Side-chain replacements in a minibinder against a Psychroflexus HIRAN domain-containing protein

The surface that the binder covers is a patch of β-strands and bordering loops, where nonpolar side chains lie among a few acidic and polar ones. It belongs to a HIRAN domain-containing protein from Psychroflexus, and the binder is a helical miniprotein of 65 residues. All structures and binding outcomes described here come from computation, not measurement.

Target sequence, possibly one domain of the protein: MNSSCTAISPNASTMKTVTYEICDPSLFNQAASSINTKHQLHFSAALIKSDQSDYFTQHQTQPRMGSFVSLIYHNNHIKVVNETNTCLGYLPEKFLYLKDYLKLKIEFVGMITYQNNNDLMVDIMPL

Starting binder sequence: NNNMSEEEREREREMEEIAKRAKEKLKKGQKLTKKEVKASLVMYSRAGKIQAFMEAYAKVQEAQQ

Backbone model:
Amino acid sequence: MNSSCTAISPNASTMKTVTYEICDPSLFNQAASSINTKHQLHFSAALIKSDQSDYFTQHQTQPRMGSFVSLIYHNNHIKVVNETNTCLGYLPEKFLYLKDYLKLKIEFVGMITYQNNNDLMVDIMPL
Amino acid sequence: NNNMSEEEREREREMEEIAKRAKEKLKKGQKLTKKEVKASLVMYSRAGKIQAFMEAYAKVQEAQQ
Repeated sequence: MNSSCTAISPNASTMKTVTYEICDPSLFNQAASSINTKHQLHFSAALIKSDQSDYFTQHQTQPRMGSFVSLIYHNNHIKVVNETNTCLGYLPEKFLYLKDYLKLKIEFVGMITYQNNNDLMVDIMPL
Repeated sequence: NNNMSEEEREREREMEEIAKRAKEKLKKGQKLTKKEVKASLVMYSRAGKIQAFMEAYAKVQEAQQ
């Protein structure tokens, strides 16, 4: 009666699989999303490098809340741009699944919902 | 004190009308134009309800598939 395994489910494959899924809850949530639903196309995100963007470099401030944004795929990144195509920052890597949608010419629109000198948040949706 | 020009007041009125039409289209399950989405985003953002708009429009977009 392999009692050394009693504290864990009798399914040994569950232990190995659960270990990887448990090690990073965000990866588990993404994997569950991939298995059970389509990619998230309506989402909120904090931008990466918004304090180093072309916009911030040019204006020394972030764009105003309520400003419109759109998405461009370039060099394995998803750029968030304003209406004059000035870069505001990038989406986190977890949104790189959107590259296939952008390559298919699906257009995304959004709005800046939070800003300070260092950070921007956007809400994004497909058209 | 709000010193909006007459041109700004007219643009605001037009945007409000577009957003009102968009709301009626959403109730009918109809897809929105880019102009209607943008007007809706402005109006819902001012009301603190962007998430509600995104959810409602997502349902319409799913039904169109």

At the start, the binder's second helix lies against target F68, V109 and L127 and forms salt bridges with target E83 and E107. Its third helix covers target H42, F43, D123 and M125. Each variant carries several replacements in the binder and is compared with the working design, the best found up to that point.

The first variant combines V37Y, K38M and M54Y. Binder V37 rests on target L127, K38 touches target F68 and V109 and pairs with E83, and M54 lies against target H42, F43, D123 and M125. Predicted binding is weaker. The binder shifts, with Y37 reaching target F68, V109 and G110, and Y54 hydrogen-bonding to target D123. These gains may not repay the loss of the salt bridge, which neutral M38 cannot form.

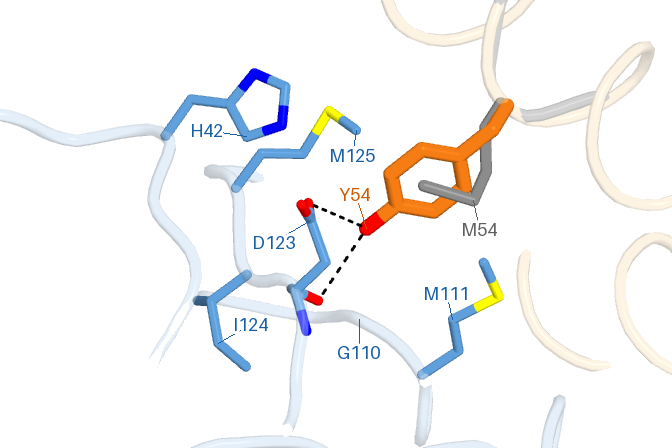
M54Y near target M111, D123 and M125, with the old binder overlaid on the new pose, the old side chain gray, the new one orange and target residues blue. Each close-up shows one of several predicted models, with close polar atoms joined by dashes; the discussion ignores those that don't recur across predictions.

K31E and V37I alter a loop lysine that grazes target L127 and the valine resting on that same leucine. The variant ranks far lower. It has no reliable placement on the target, so its contacts cannot be read, although an added negative charge may be unwelcome near this acidic edge.

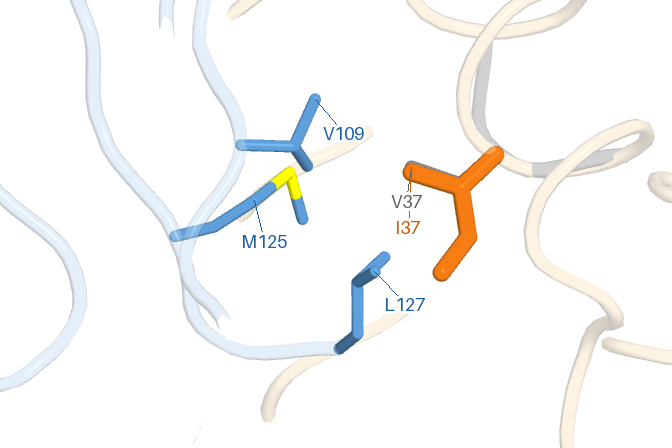
V37I overlaid on the earlier pose, beside target V109, M125 and L127.

K38L, V42I and M54F replace the lysine paired with target E83, a valine on target F68 and the methionine over target M125. Together they are expected to reduce affinity sharply. No dependable binding position emerges. Leucine cannot keep the salt bridge, and a rigid phenyl ring may fit poorly where methionine could bend.

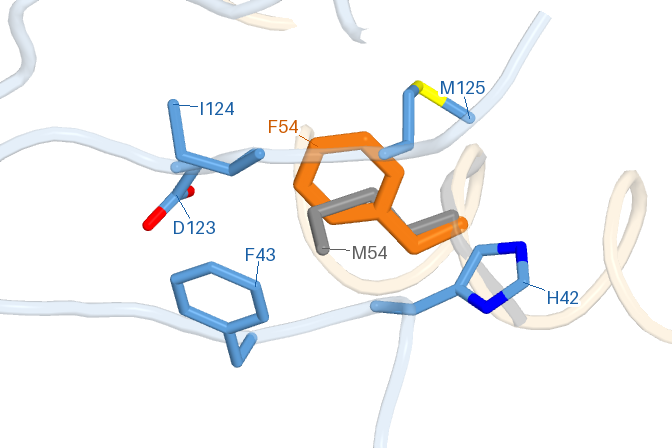
M54F overlaid on the earlier pose, near target H42, D123 and M125.

Binder K34 forms a salt bridge with target E107 and leans on L127, while binder S45 only brushes target M111. With K34E and S45A, predicted binding is much weaker. Both new residues keep those neighbors, but E34 now places a negative charge beside target E107. Turning attraction into repulsion is the likeliest cause.

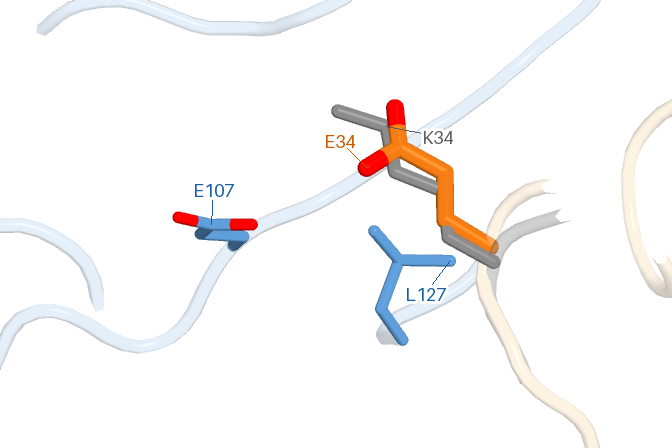
K34E beside target E107 and L127.

R13K changes a first-helix residue with no lasting target contact, and V37I again enlarges the valine on target L127. This pair ranks far lower. Binder K13 stays clear of the target and I37 still meets the leucine, so the contacts do not explain the drop.

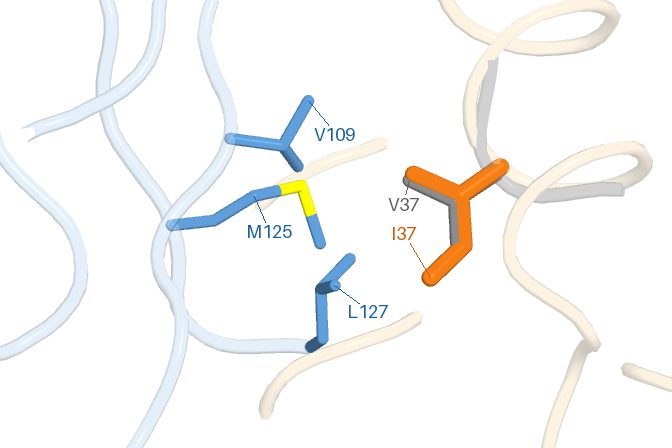
V37I with target V109, M125 and L127.

V42M and I50Y exchange residues lying against target F68 and D123, respectively. A large reduction in affinity is expected. Binder Y50 gains a hydrogen bond to target D123, but M42 hardly reaches F68. Elsewhere, binder Y57 gains contacts, while M54 loses target F43 and D123 and Q61 loses its hydrogen bond to target H42. The bulky tyrosine may unsettle the third helix.

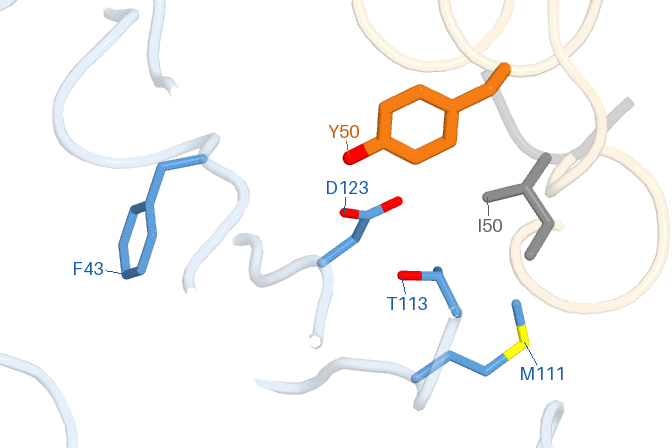
I50Y near target M111, T113 and D123.

K34A shortens the lysine paired with target E107, and Y57E replaces a tyrosine that skims target M125, P126 and L127. Predicted binding is far weaker, and the binder's placement becomes uncertain. Both the missing salt bridge and a carboxylate facing nonpolar residues could contribute.

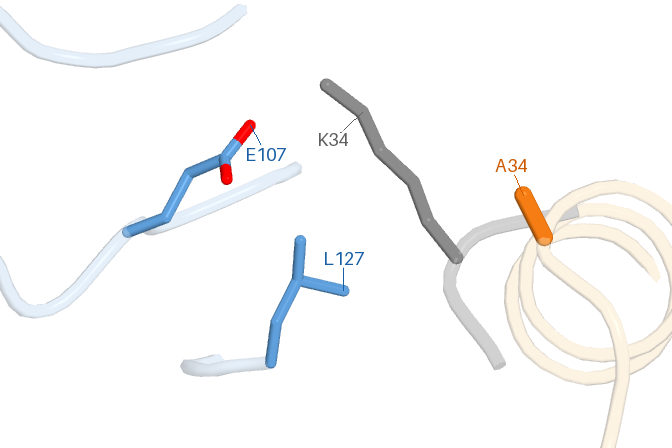
K34A overlaid on the earlier pose, beside target E107 and L127.

K34R, V37P and M54P change the partner of target E107, the valine on target L127 and the methionine across target H42, F43, D123 and M125. The variant ranks much lower and finds no settled position. Proline lacks the backbone NH needed for helical hydrogen bonding, so both contacting helices probably suffer. Little can be concluded about the arginine.

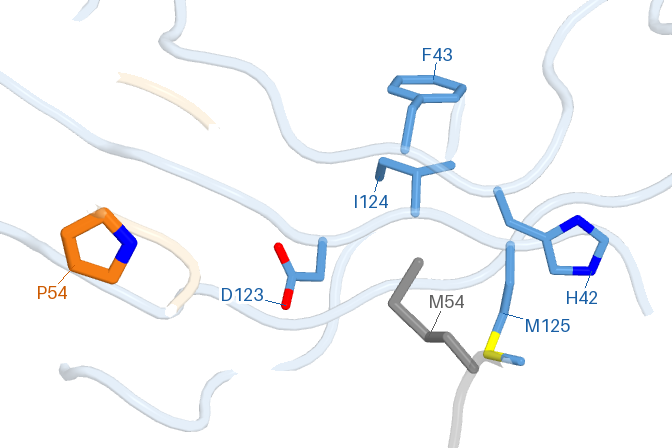
M54P overlaid on the earlier pose, near target H42, D123 and M125.

K34Y, K38Y and L41W put aromatic rings in place of the lysines paired with target E107 and E83 and a leucine on target F68. The set is expected to reduce affinity greatly. No convincing complex is modelled, plausibly because the salt bridges disappear while the second helix takes on considerable bulk.

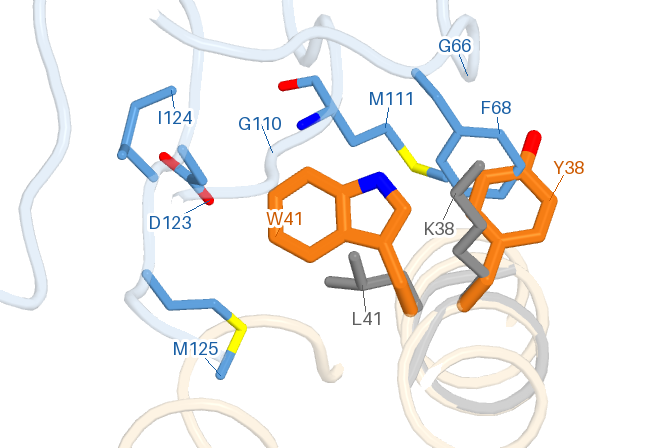
L41W and K38Y overlaid on the earlier pose, near target F68, M111 and M125.

K31A and I50V trim the lysine at the margin of target L127 and the isoleucine against target D123. Predicted binding is much weaker. The binder cannot be placed with confidence, and the small contacts involved do not readily account for so large an effect.

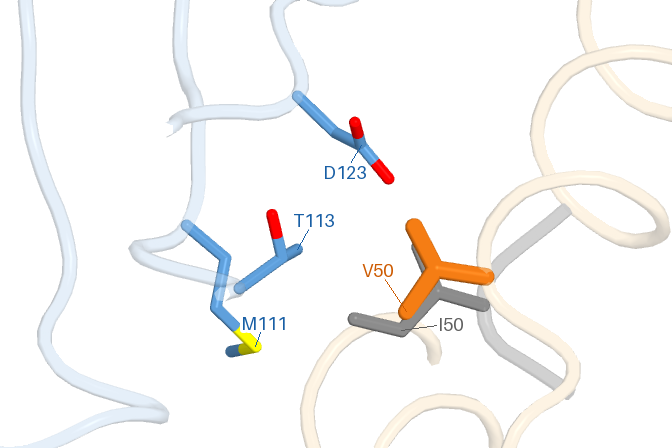
I50V with target M111, T113 and D123.

V42T, S45F and E55R alter the valine on target F68, the serine just reaching target M111 and a glutamate with no regular target contact. This combination is expected to enhance affinity, and it becomes the working design. Binder F45 spreads over target M65, G66, M111 and T113, and binder I50 now also meets M111. T42 makes only glancing contact and R55 nothing persistent. The ring probably helps by covering a largely nonpolar surface that serine leaves open, with the glycine offering room for close approach, though its contribution is not isolated.

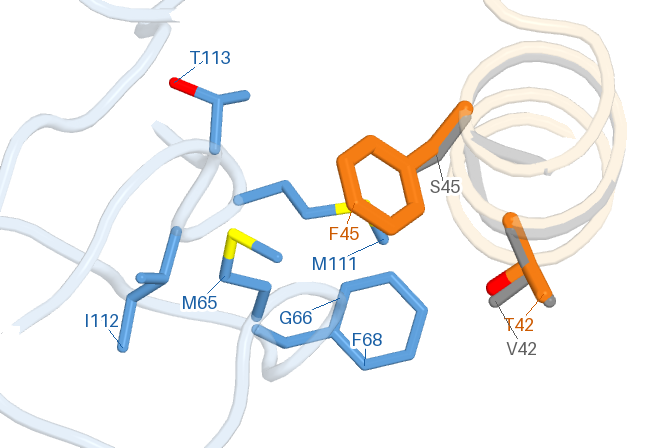
S45F and V42T near target M65, G66, F68, M111 and T113, with the old binder overlaid on the new pose.

On that background, A47S changes a residue with no stable target contact, and M54I replaces the methionine now lying on target H42, D123 and M125. Predicted binding is stronger, and both replacements are carried forward. Binder I54 keeps the same partners and S47 stays off the target. The binder shifts, taking its I50 away from target D123 and its F53 largely away from target M125. The less flexible isoleucine may sit more firmly, but the contacts give no clear reason for the gain.

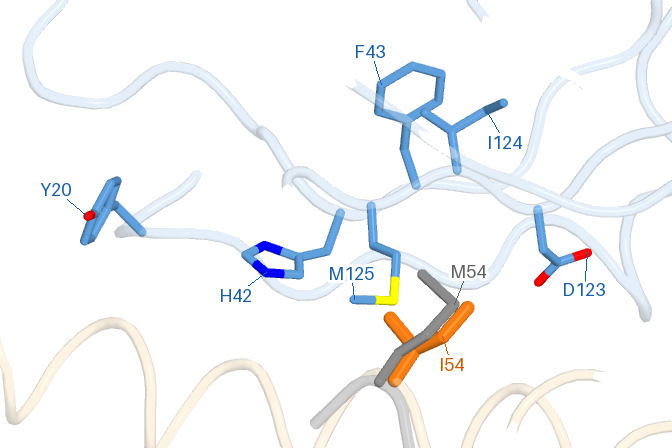
M54I among target H42, D123 and M125.

In the working design, binder Q51 hydrogen-bonds to target D123, and binder Q61 to target H42 and the backbone of P126. A variant bearing Q51W and Q61I ranks far lower, with no trustworthy binding position. Isoleucine's side chain cannot hydrogen-bond and tryptophan is a bulky substitute for an amide, so the third helix probably loses its polar anchors.

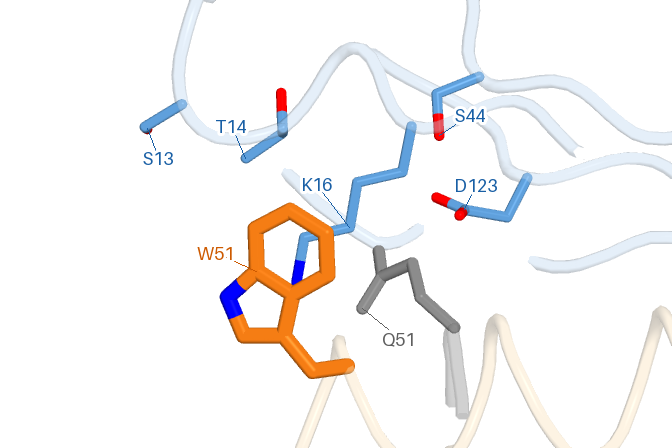
Q51W overlaid on the earlier pose, near target K16, S44 and D123.

F45A, Q51K and I54R replace the ring over target M65, G66, M111 and T113, the glutamine bonded to target D123 and the isoleucine on target H42, D123 and M125. They are expected to reduce affinity. In a shifted complex, binder R54 gains a salt bridge with target D123, but K51 scarcely reaches that aspartate and A45 retains only a light touch on target M111. The new ion pair apparently cannot offset the lost ring and hydrogen bond.

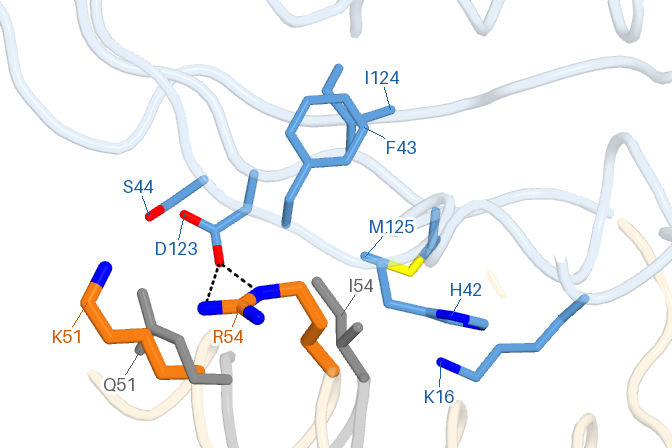
I54R and Q51K near target H42, D123 and M125.

T42S shrinks a threonine at the fringe of target F68 and M111, while I54K puts lysine where isoleucine meets target H42, D123 and M125. Predicted binding is far weaker, and no reliable arrangement is found. A charge may be costly to bury against the target's methionine, even with an aspartate nearby.

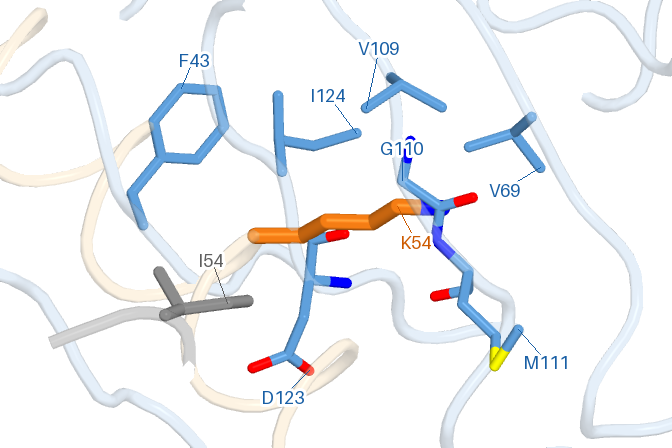
I54K overlaid on the earlier pose, with target F43, M111 and D123.

Binder L41 now rests on target F68 and V109, and binder E62 lightly contacts target V18. With L41V and E62Q, the design ranks much lower and lacks a well-defined position. Valine is shorter than leucine and less favorable in a helix, so it may leave a gap over this nonpolar patch.

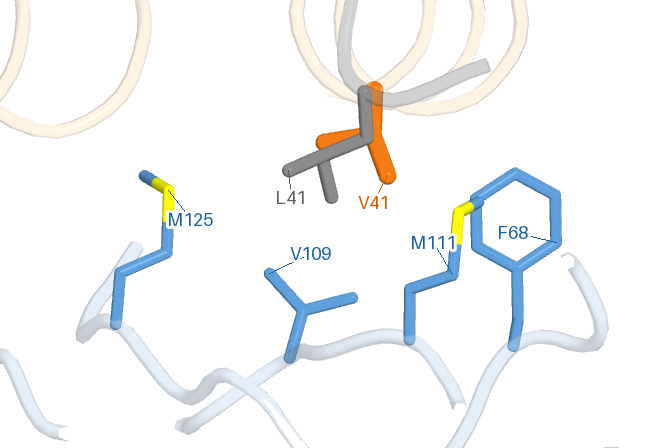
L41V overlaid on the earlier pose, near target F68, V109 and M125.

K38F, Q51Y and F53Y change the lysine on target F68 and E83, the glutamine bonded to target D123 and a phenylalanine just within reach of target M125. The three are expected to reduce affinity substantially. The modelled placement is unreliable, perhaps because rings displace a polar interaction on each contacting helix.

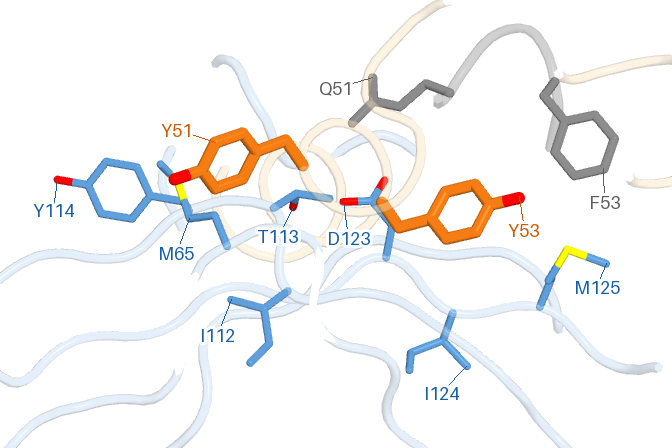
Q51Y and F53Y overlaid on the earlier pose, near target T113, D123 and M125.

Q51S shortens the hydrogen-bond partner of target D123, and R55I replaces an arginine with no sustained target contact. Predicted binding is much weaker, with no secure placement. Serine may be too short to reach the aspartate, and losing a positive charge near an acidic residue could also matter.

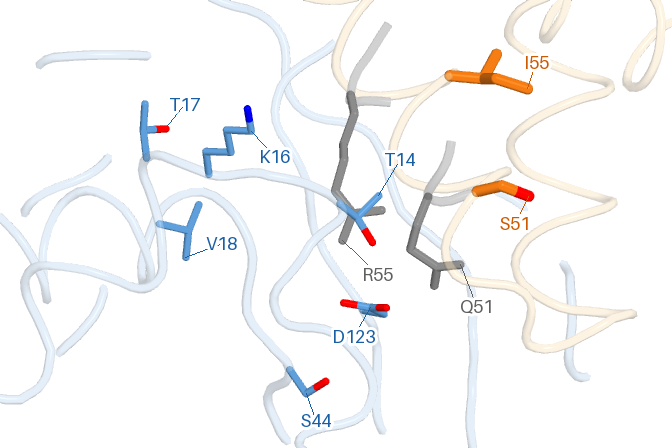
Q51S and R55I near target K16, S44 and D123.

K34Y, Q51K and R55Y replace the partners of target E107 and D123, along with the same unengaged arginine. The variant ranks far lower and cannot be positioned reliably. Tyrosine gives up the salt bridge, and lysine, despite its complementary charge, may not reproduce the glutamine's hydrogen-bond geometry.

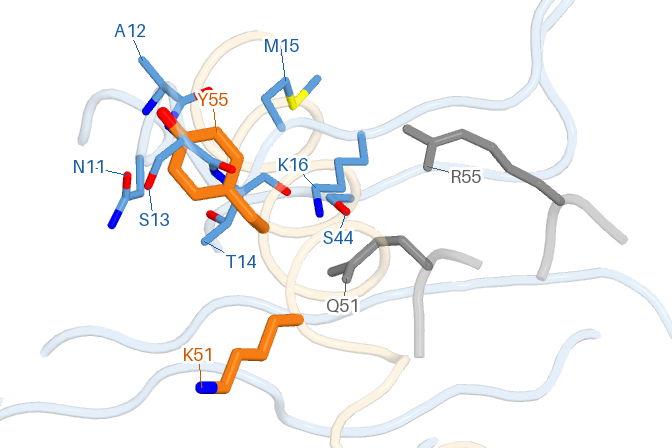
Q51K and R55Y overlaid on the earlier pose, near target T14, K16 and S44.

The best design overall therefore carries V42T, S45F, A47S, M54I and E55R. It ranks far higher than the starting binder, and its interface is predicted with confidence.

Final binder sequence: NNNMSEEEREREREMEEIAKRAKEKLKKGQKLTKKEVKASLTMYFRSGKIQAFIRAYAKVQEAQQ

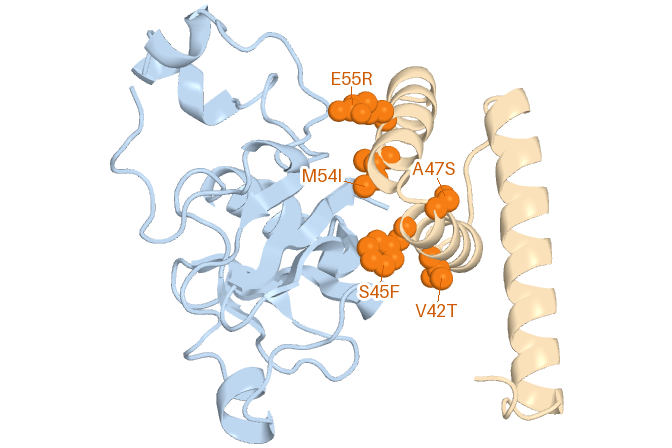
The final complex, with the target pale blue, the binder pale orange and the side chains that differ from the start as orange spheres.

The predictions favor a nonpolar core held between polar anchors, although no replacement is tested alone. On the binder's second helix, they favor an aromatic ring at position 45 over target M65, G66, M111 and T113, leucine at 41 on target F68 and V109, and valine at 37 against target M125 and L127. Lysines at 34 and 38 complement target E107 and E83. On the third helix, isoleucine suits position 50, against target M111 and T113, and position 54, against target H42, D123 and M125. Glutamines at 51 and 61 supply hydrogen bonds, the former to target D123 and the latter to target H42 and the P126 backbone.

The predictions disfavor a negative charge facing target E107, proline within the contacting helices, aromatic or charged residues at binder position 54, and nonpolar or aromatic substitutes for the anchoring lysines and glutamines. Added bulk appears most useful where a small residue leaves nonpolar target surface uncovered, and a new hydrogen bond or salt bridge is not expected to help if existing contacts are given up to make it.